Designing a minibinder against an archaeal GGDEF domain

The target is a GGDEF domain-containing protein from an unclassified member of the Theionarchaea, and the sequence used may be only one domain of it. GGDEF domains are best known from bacterial enzymes that make the signalling molecule cyclic di-GMP.

Target sequence: MVIALDLDKFGDLTRKMGWTEYSPNPVTRYLSHAVADFAEIHQATILYGLDVERGTEEAQLYCSHPDMDAIVTDLETMRREIRNLSETTLSVGIAHITPDVPVKALKDFHLAKKALKESKRKGRIVVL

The binder is a minibinder of 87 residues, and two of its helices, helix 1 and helix 4, face the target.

Starting binder sequence: SRKLEQVKEVALEAVNVSMEEDDEDEFVKLFNKTFKNAEKAKTIEEVKSVLKKHKVETEKIAKKYGKLKEYQALNKLILVKFKEILN

The two are predicted to dock like this:
Amino acid sequence: MVIALDLDKFGDLTRKMGWTEYSPNPVTRYLSHAVADFAEIHQATILYGLDVERGTEEAQLYCSHPDMDAIVTDLETMRREIRNLSETTLSVGIAHITPDVPVKALKDFHLAKKALKESKRKGRIVVL
Amino acid sequence: SRKLEQVKEVALEAVNVSMEEDDEDEFVKLFNKTFKNAEKAKTIEEVKSVLKKHKVETEKIAKKYGKLKEYQALNKLILVKFKEILN
């Protein structure tokens, strides 16, 4: 399973709030902690995006043995908390092609990005 | 061995998924080199060396095209899958 997540229209939010791009703010500070905790709970590998020093706006994660219901529940919690902190939203794309061949997980990398793009249009978590 | 074949398949699939997204001449030349070297590899350590070179070279090219983060993430996934096969 590959998970891609991204703050929607974050540049517009930072301009509206007067926040800088080079330091954490309440939203990116929350997302940094949430992504790190999520990776530990689900034994996921962070592929990129976690940035405590500048603030996390996006991330990609790989999980070899995912619990889909638990993962989606925790990602929906992240979405609610970000909505409570700001006017921005978190889009989430998940790709989980589970062939018995380990190499097929590499296809999930690009599929998760496609799912994220659909999540931005639909306003909900998209699983492909 | 079966593990050698499986780690070679990781390298070949890494080339395949990258070629679907990036067709610039510099990338294609490197992808063909990785494919050829992975096919020729006779040991797991040779495949590991091929993937390490692939990481360095793809990230150099990716930086030119504004794709460094994407290739850093993909190369990390490739290495994670490589290690999973060995366990």
């Amino acid at each position: 399973m590959v998970i891609a997540l991204d703050l929607d229209k974050f540049g517009d939010l930072t301009r509206k709030m007067g926040w800088t791009e080079y330091s954490p703010n309440p939203v990116t500070r929350y997302l940094s902690h949430a992504v790190a905790d999520f990776a530990e709970i689900h034994q996921a590998t962070i592929l990129y995006g976690l940035d405590v020093e500048r603030g996390t706006e996006e991330a990609q994660l790989y999980c070899s043995h995912p619990d889909m219901d638990a993962i989606v529940t925790d990602l929906e919690t992240m979405r609610r908390e970000i909505r409570n902190l700001s006017e921005t939203t978190l889009s989430v794309g998940i790709a989980h092609i589970t062939p018995d061949v380990p190499v097929k997980a590499l296809k999930d990398f690009h599929l998760a990005k496609k799912a994220l793009k659909e999540s931005k249009r639909k306003g909900r978590i998209v699983v492909l | 061995s079966r593990k050698l074949e499986q780690v070679k398949e990781v390298a070949l699939e890494a080339v395949n998924v990258s070629m679907e997204e990036d067709d610039e001449d510099e990338f294609v030349k490197l992808f063909n080199k990785t494919f050829k070297n992975a096919e020729k590899a006779k040991t797991i350590e040779e495949v590991k060396s091929v993937l390490k070179k692939h990481k360095v070279e793809t990230e150099k090219i990716a930086k030119k095209y504004g794709k460094l983060k994407e290739y850093q993430a993909l190369n990390k996934l490739i290495l994670v899958k490589f290690k999973e096969i060995l366990n």

The structures and the binding outcomes described here were all computed from modelled complexes of target and binder; none was measured, and whether any design really binds is unknown.

The site on the target combines one helix, from P102 to K113, with neighbouring strands that supply T45, I46, L47, Y48, Q60 and Y62, and a loop that supplies S64. Its middle is greasy, formed by the target's L47, Y62, L106 and F109. Its helix also carries basic residues, K107 and K113, along with H110. In the starting model, binder helix 4 lay over the greasy middle with A73, L74 and L77, while E70 formed a salt bridge with target K113. K81 and E84 hydrogen-bonded to target Y62. Helix 1 added E13, V17 and E21 along the target's helix. Each design below was built on the best one so far, called the parent.

The first design combined V10A, A14V, A73V and L77R. In helix 1, V10 had lightly touched target V103 and L106, and A14 had just reached L106. In helix 4, A73 had sat against target L47, Y48 and F109, and L77 against L47, Y62, L106 and F109. The design ranked far worse than the parent in silico, and the model gave no trustworthy placement of the binder. A charged arginine facing a greasy surface is a likely contributor, but four changes came together and the blame cannot be divided.

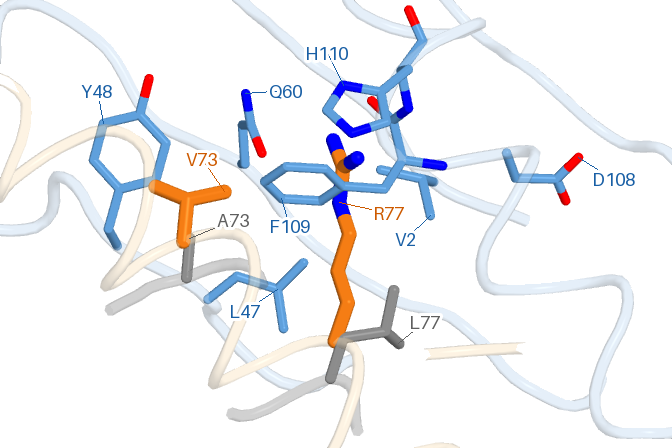
Close-up of L77R and A73V laid onto the parent's pose, with the old side chains in gray, the new ones in orange and target residues, including L47, Y48 and F109, in blue. Here and below, any dashes link polar atoms that lie close in one sampled model; the text follows the consensus of the predictions, so the two can differ.

The next design made one change to the same parent, L77K, at the helix 4 leucine that touched target L47, Y62, L106 and F109. It was predicted to destabilize the complex strongly, again with no reliable pose. Since this was the only change, the result points to position 77 itself, probably because lysine brings a positive charge to a greasy patch.

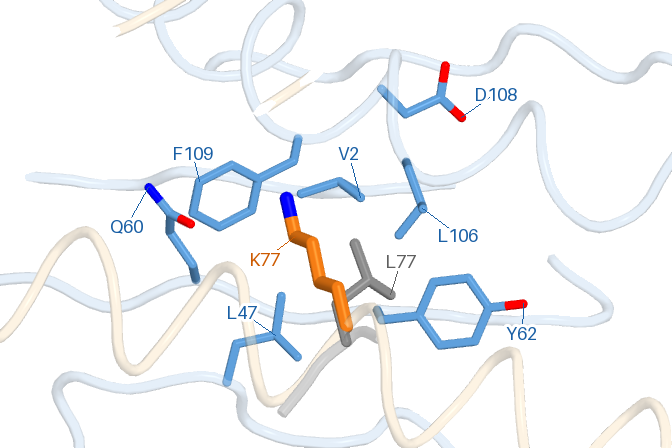
Close-up of L77K laid onto the parent's pose, with target residues including L47, Y62, L106 and F109.

Another design carried E9R, E70W, A73F and K81F. E9 had only grazed target V103, E70 had held the salt bridge with K113, and A73 had rested on L47, Y48 and F109. K81 had hydrogen-bonded to Y62 and to the backbone of P102, while also touching A105. The design greatly underperformed the parent in silico, and its binding pose could not be trusted. Three bulky aromatic residues and a reversed charge arrived together, so no one change can be held responsible.

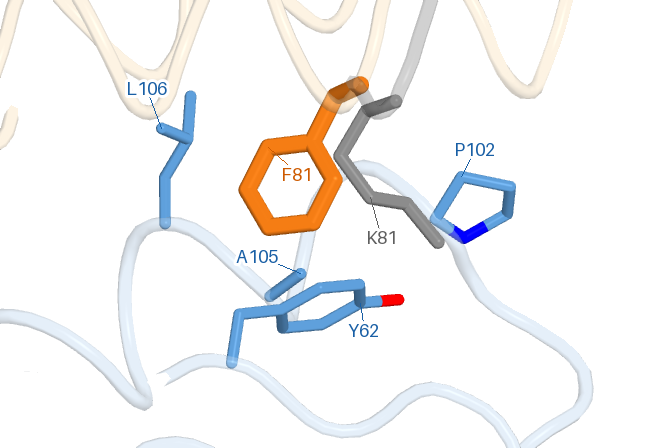
Close-up of K81F, with target residues Y62, P102, A105 and L106.

In E21N, the change fell in helix 1, where E21 had packed against target H110. The predicted effect was neutral, so the parent stayed. The asparagine kept the contact with H110 and added a hydrogen bond to it, yet this brought no predicted gain.

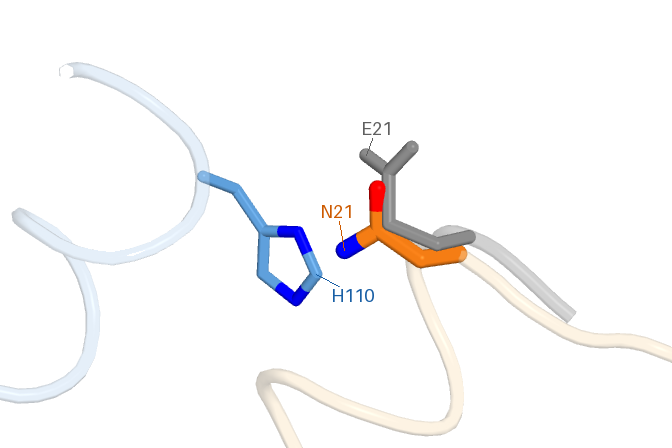
Close-up of E21N, with target residue H110.

E70Y replaced the helix 4 glutamate that formed the salt bridge with target K113. The design ranked worse than the parent. The tyrosine lay against target F109 and K113, but the salt bridge was gone, and E21 no longer touched H110. A plausible reading is that the added aromatic contact did not make up for the lost pairing of opposite charges.

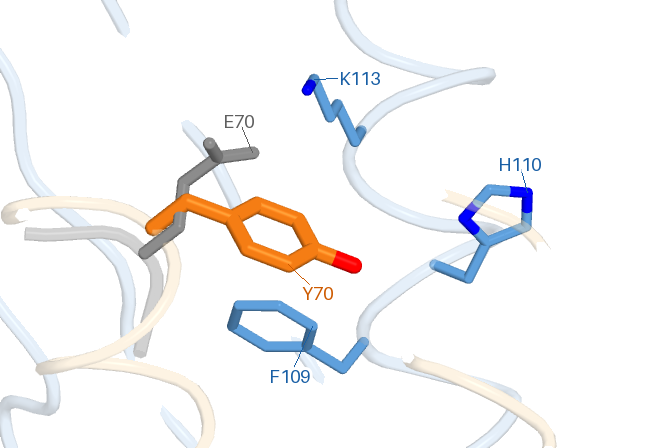
Close-up of E70Y, with target residues F109, H110 and K113.

L74F enlarged a helix 4 side chain that had touched target F109. This design outperformed the parent in silico and became the new parent, so F74 was carried forward. The phenylalanine reached L106 as well as F109, and E13 gained a salt bridge with target K104, although I78 lost its contact with L106. The larger aromatic ring probably covered more of the greasy surface.

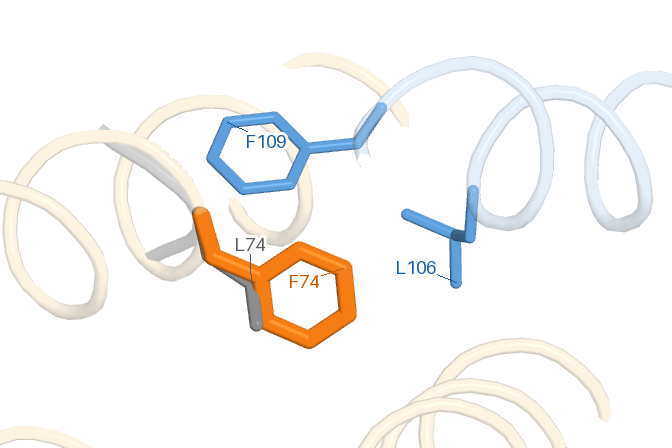
Close-up of L74F, with target residues L106 and F109.

Q72R altered a helix 4 residue with no steady contact to the target. It ranked about level with the new parent, which was kept. The arginine found no steady partner on the target either. The salt bridge between E13 and target K104 disappeared from the model without a clear predicted cost.

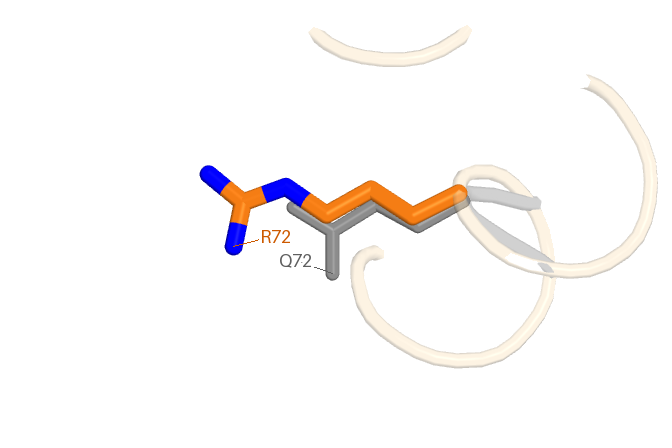
Close-up of Q72R, where no target residue is close enough to be drawn.

The following design joined A14L, K69R, F74L and L77A. A14 had just touched target L106, K69 had packed on Y48, F74 had covered L106 and F109, and L77 had filled its place among L47, Y62, L106 and F109. The predicted effect was strongly negative, with no dependable pose. Two of the changes shrank greasy side chains over the middle of the site, which may have mattered, but the combination does not isolate them.

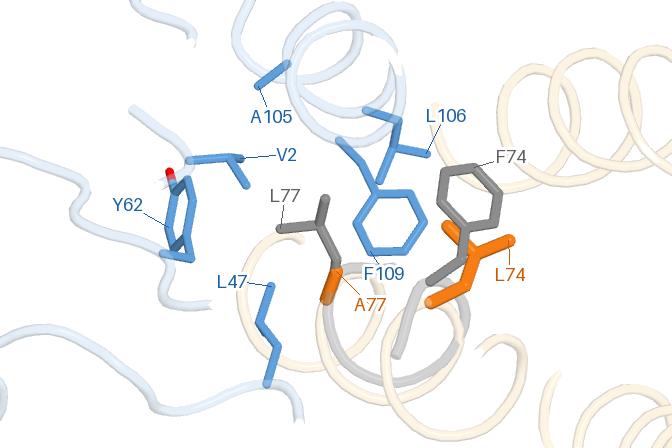
Close-up of L77A and F74L, with target residues including L47, Y62, L106 and F109.

L77M returned to the central leucine, which touched target L47, Y62, L106 and F109. The design held level with the parent in the predictions, and the parent stayed. Methionine kept all four contacts and added V2 and A105, while K81 lost its contact with A105. Its uncharged, greasy character probably explains why it was tolerated where lysine was not.

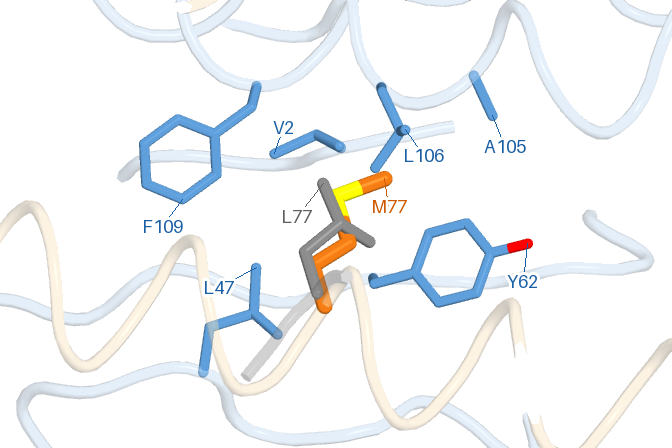
Close-up of L77M, with target residues including L47, Y62, L106 and F109.

E21Q changed the helix 1 glutamate that packed on target H110. No clear difference from the parent was predicted, and the change was not adopted. Glutamine still packed on H110, which suggests that a negative charge is not essential at this position.

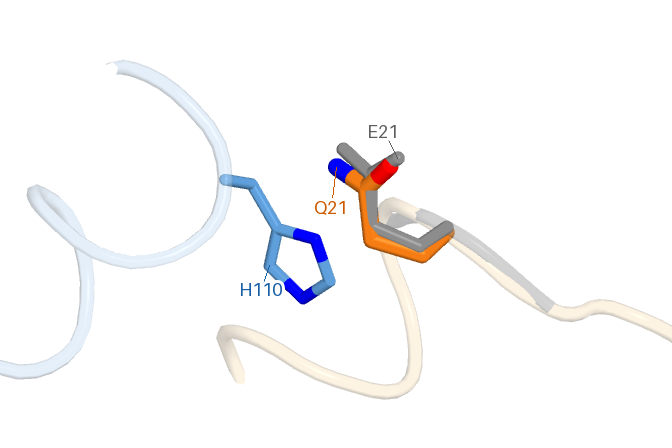
Close-up of E21Q, with target residue H110.

L77P placed a proline where the leucine had touched target L47, Y62, L106 and F109. It ranked far worse, and no convincing bound arrangement was found. Proline is greasy enough, but it disrupts helices, so damage to helix 4 is the likely cause.

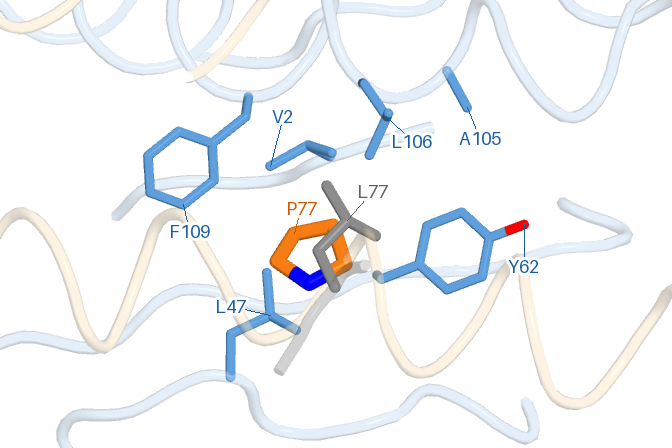
Close-up of L77P laid onto the parent's pose, with target residues including L47, Y62, L106 and F109.

The next design brought together E13L, V17I, F74V and E84R. E13 had touched target V103 and L106 and formed the salt bridge with K104; V17 had packed on L106 and K107; F74 had covered L106 and F109; and E84 had hydrogen-bonded to Y62. The design was predicted to destabilize the complex severely, and the model could not settle on a pose. It removed two acidic residues and a large aromatic one, any of which may have contributed, but their separate effects are unknown.

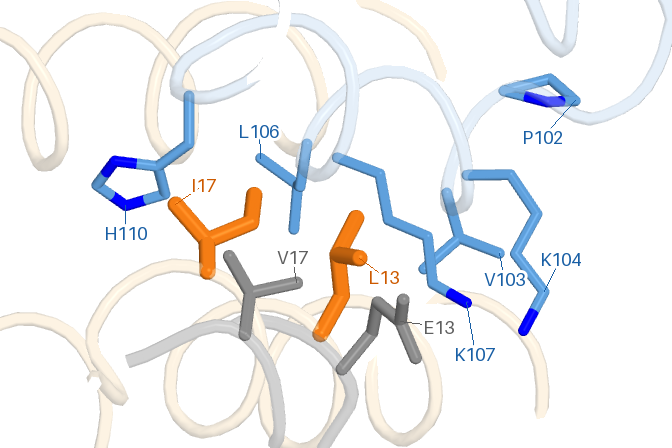
Close-up of E13L and V17I laid onto the parent's pose, with target residues including V103, K104, L106 and K107.

E13D shortened the helix 1 glutamate that touched target V103 and L106 and paired with K104. The design performed about as well as the parent in silico, so the parent remained. Aspartate, a shorter acid, kept only the contact with L106, while I78 regained its own contact with that residue. The salt bridge to K104 therefore seems dispensable in these predictions.

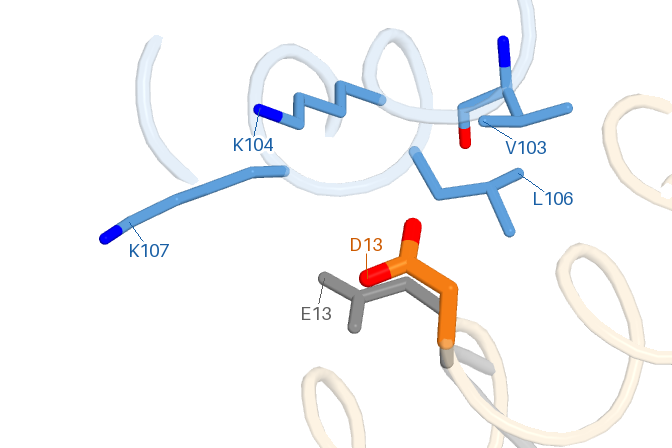
Close-up of E13D, with target residues V103, K104, L106 and K107.

Another design combined A11L, E21Q, T43S and K81L. Neither A11, in helix 1, nor T43, in a loop, had a steady contact with the target. E21 packed on H110, and K81 hydrogen-bonded to Y62 and to the backbone of P102 while touching A105. The design ranked better than the parent and replaced it, carrying all four changes forward. L81 gave up the hydrogen bonds but lay against target Y62, P102, A105 and L106, and E84 gained a hydrogen bond to S64. Exchanging a charged side chain for a greasy one beside greasy neighbours may have helped, though the gain belongs to the set. E21Q had shown no clear effect alone.

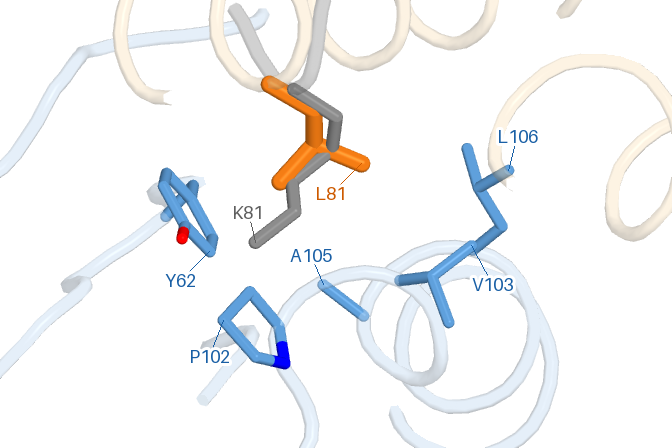
Close-up of K81L, with target residues including Y62, P102, A105 and L106.

L77Y put an aromatic residue at the central position, where the leucine now touched target A105 as well as L47, Y62, L106 and F109. The predicted effect was negative. Tyrosine kept those contacts, added V2 and hydrogen-bonded to the backbone of A105. Meanwhile, E13 lost its salt bridge with K104, and V17 lost L106 and K107. The larger side chain may have disturbed the fit of helix 1, since its own contacts do not explain the drop.

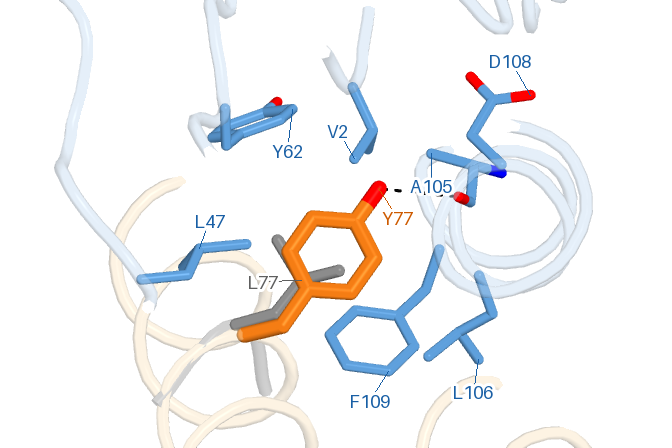
Close-up of L77Y, with target residues including L47, Y62, A105, L106 and F109.

A73M enlarged the small helix 4 residue that rested on target L47 and F109. This design fell far behind the parent in silico, and no pose could be relied on. Methionine is greasy, so polarity is not the obvious problem; its extra bulk where alanine sat close to the target is the likelier one.

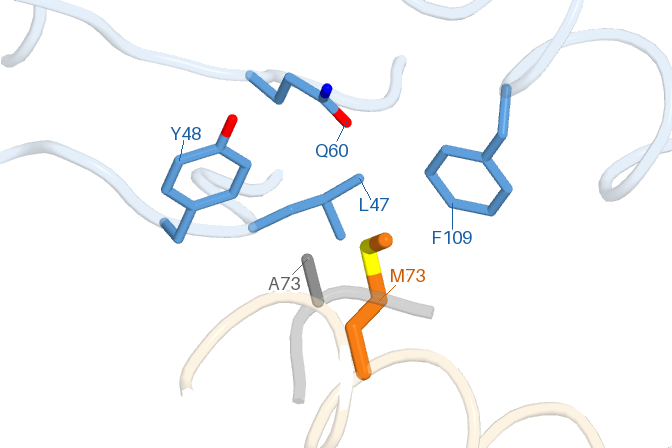
Close-up of A73M, with target residues L47, Y48, Q60 and F109.

K40N lay in helix 2, where the lysine had no steady contact with the target. The design was predicted to stabilize the complex relative to the parent, and N40 was carried forward. The asparagine did not touch the target either. Elsewhere, A14 gained a contact with L106 and V17 lost one with H110, small shifts that do not explain the improvement.

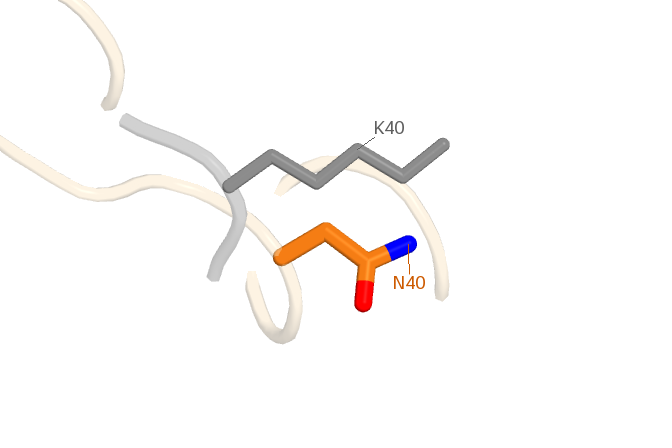
Close-up of K40N, where no target residue is close enough to be drawn.

V17L lengthened a helix 1 side chain that packed on target L106 and K107. It was predicted to bind about as well as the parent, which was retained. Leucine kept both contacts and added H110, while A73 gained Y48 and I85 gained P102. These extra contacts brought no clear predicted benefit.

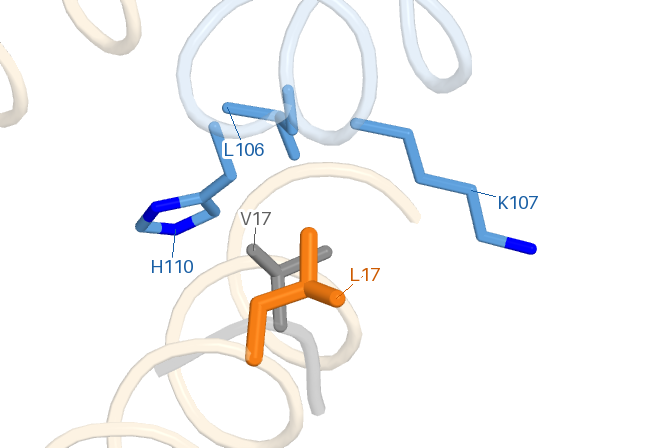
Close-up of V17L, with target residues L106, K107 and H110.

The best design overall was therefore the parent carrying L74F, A11L, E21Q, T43S, K81L and K40N, which ranked far better in silico than the starting design. In its model, E13 paired with target K107, E70 kept its salt bridge with K113, and E84 hydrogen-bonded to Y62 and S64.

Final binder sequence: SRKLEQVKEVLLEAVNVSMEQDDEDEFVKLFNKTFKNAENAKSIEEVKSVLKKHKVETEKIAKKYGKLKEYQAFNKLILVLFKEILN

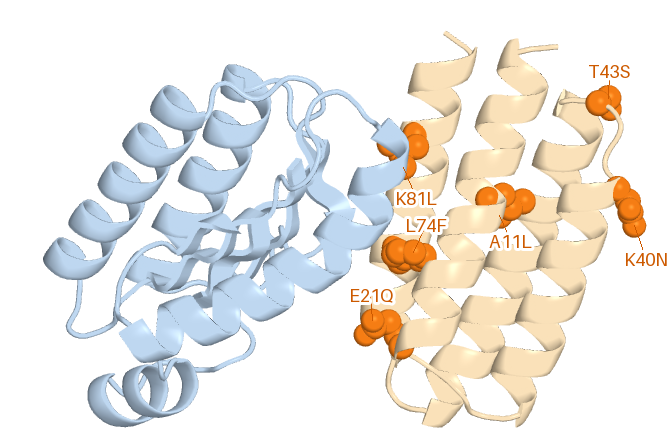
The whole final complex, with the target in pale blue, the binder in pale orange and the side chains that differ from the start as orange spheres.

For this target, the predictions favor a binder whose helix 4 covers the greasy patch formed by L47, Y62, L106 and F109. Position 77 is the center of that contact. It favors an uncharged, flexible, greasy side chain: leucine and methionine ranked alike, tyrosine did worse, and lysine and proline did far worse. Position 74 favors a large aromatic residue, as phenylalanine outranked leucine. Position 73 appears to need something small, since methionine alone was heavily penalized, and the designs with valine or phenylalanine there also failed, though alongside other changes. Position 81 can be greasy, with leucine part of a successful set, but phenylalanine appeared only in a failed combination.

Around this center, the predictions favor keeping an acid at position 70 to pair with K113. An acid at 13 can meet the target's lysines, but its exact length and partner seem flexible. E84 is worth keeping for its hydrogen bonds, although its replacement was never tested alone. On helix 1, position 17 accepts valine or leucine, and position 21 accepts glutamate, asparagine or glutamine. What to avoid, above all, is charge or a helix breaker at 77 and added bulk at 73. The gain from K40N is a reminder that a residue far from the target can shift a prediction for reasons the contacts do not show.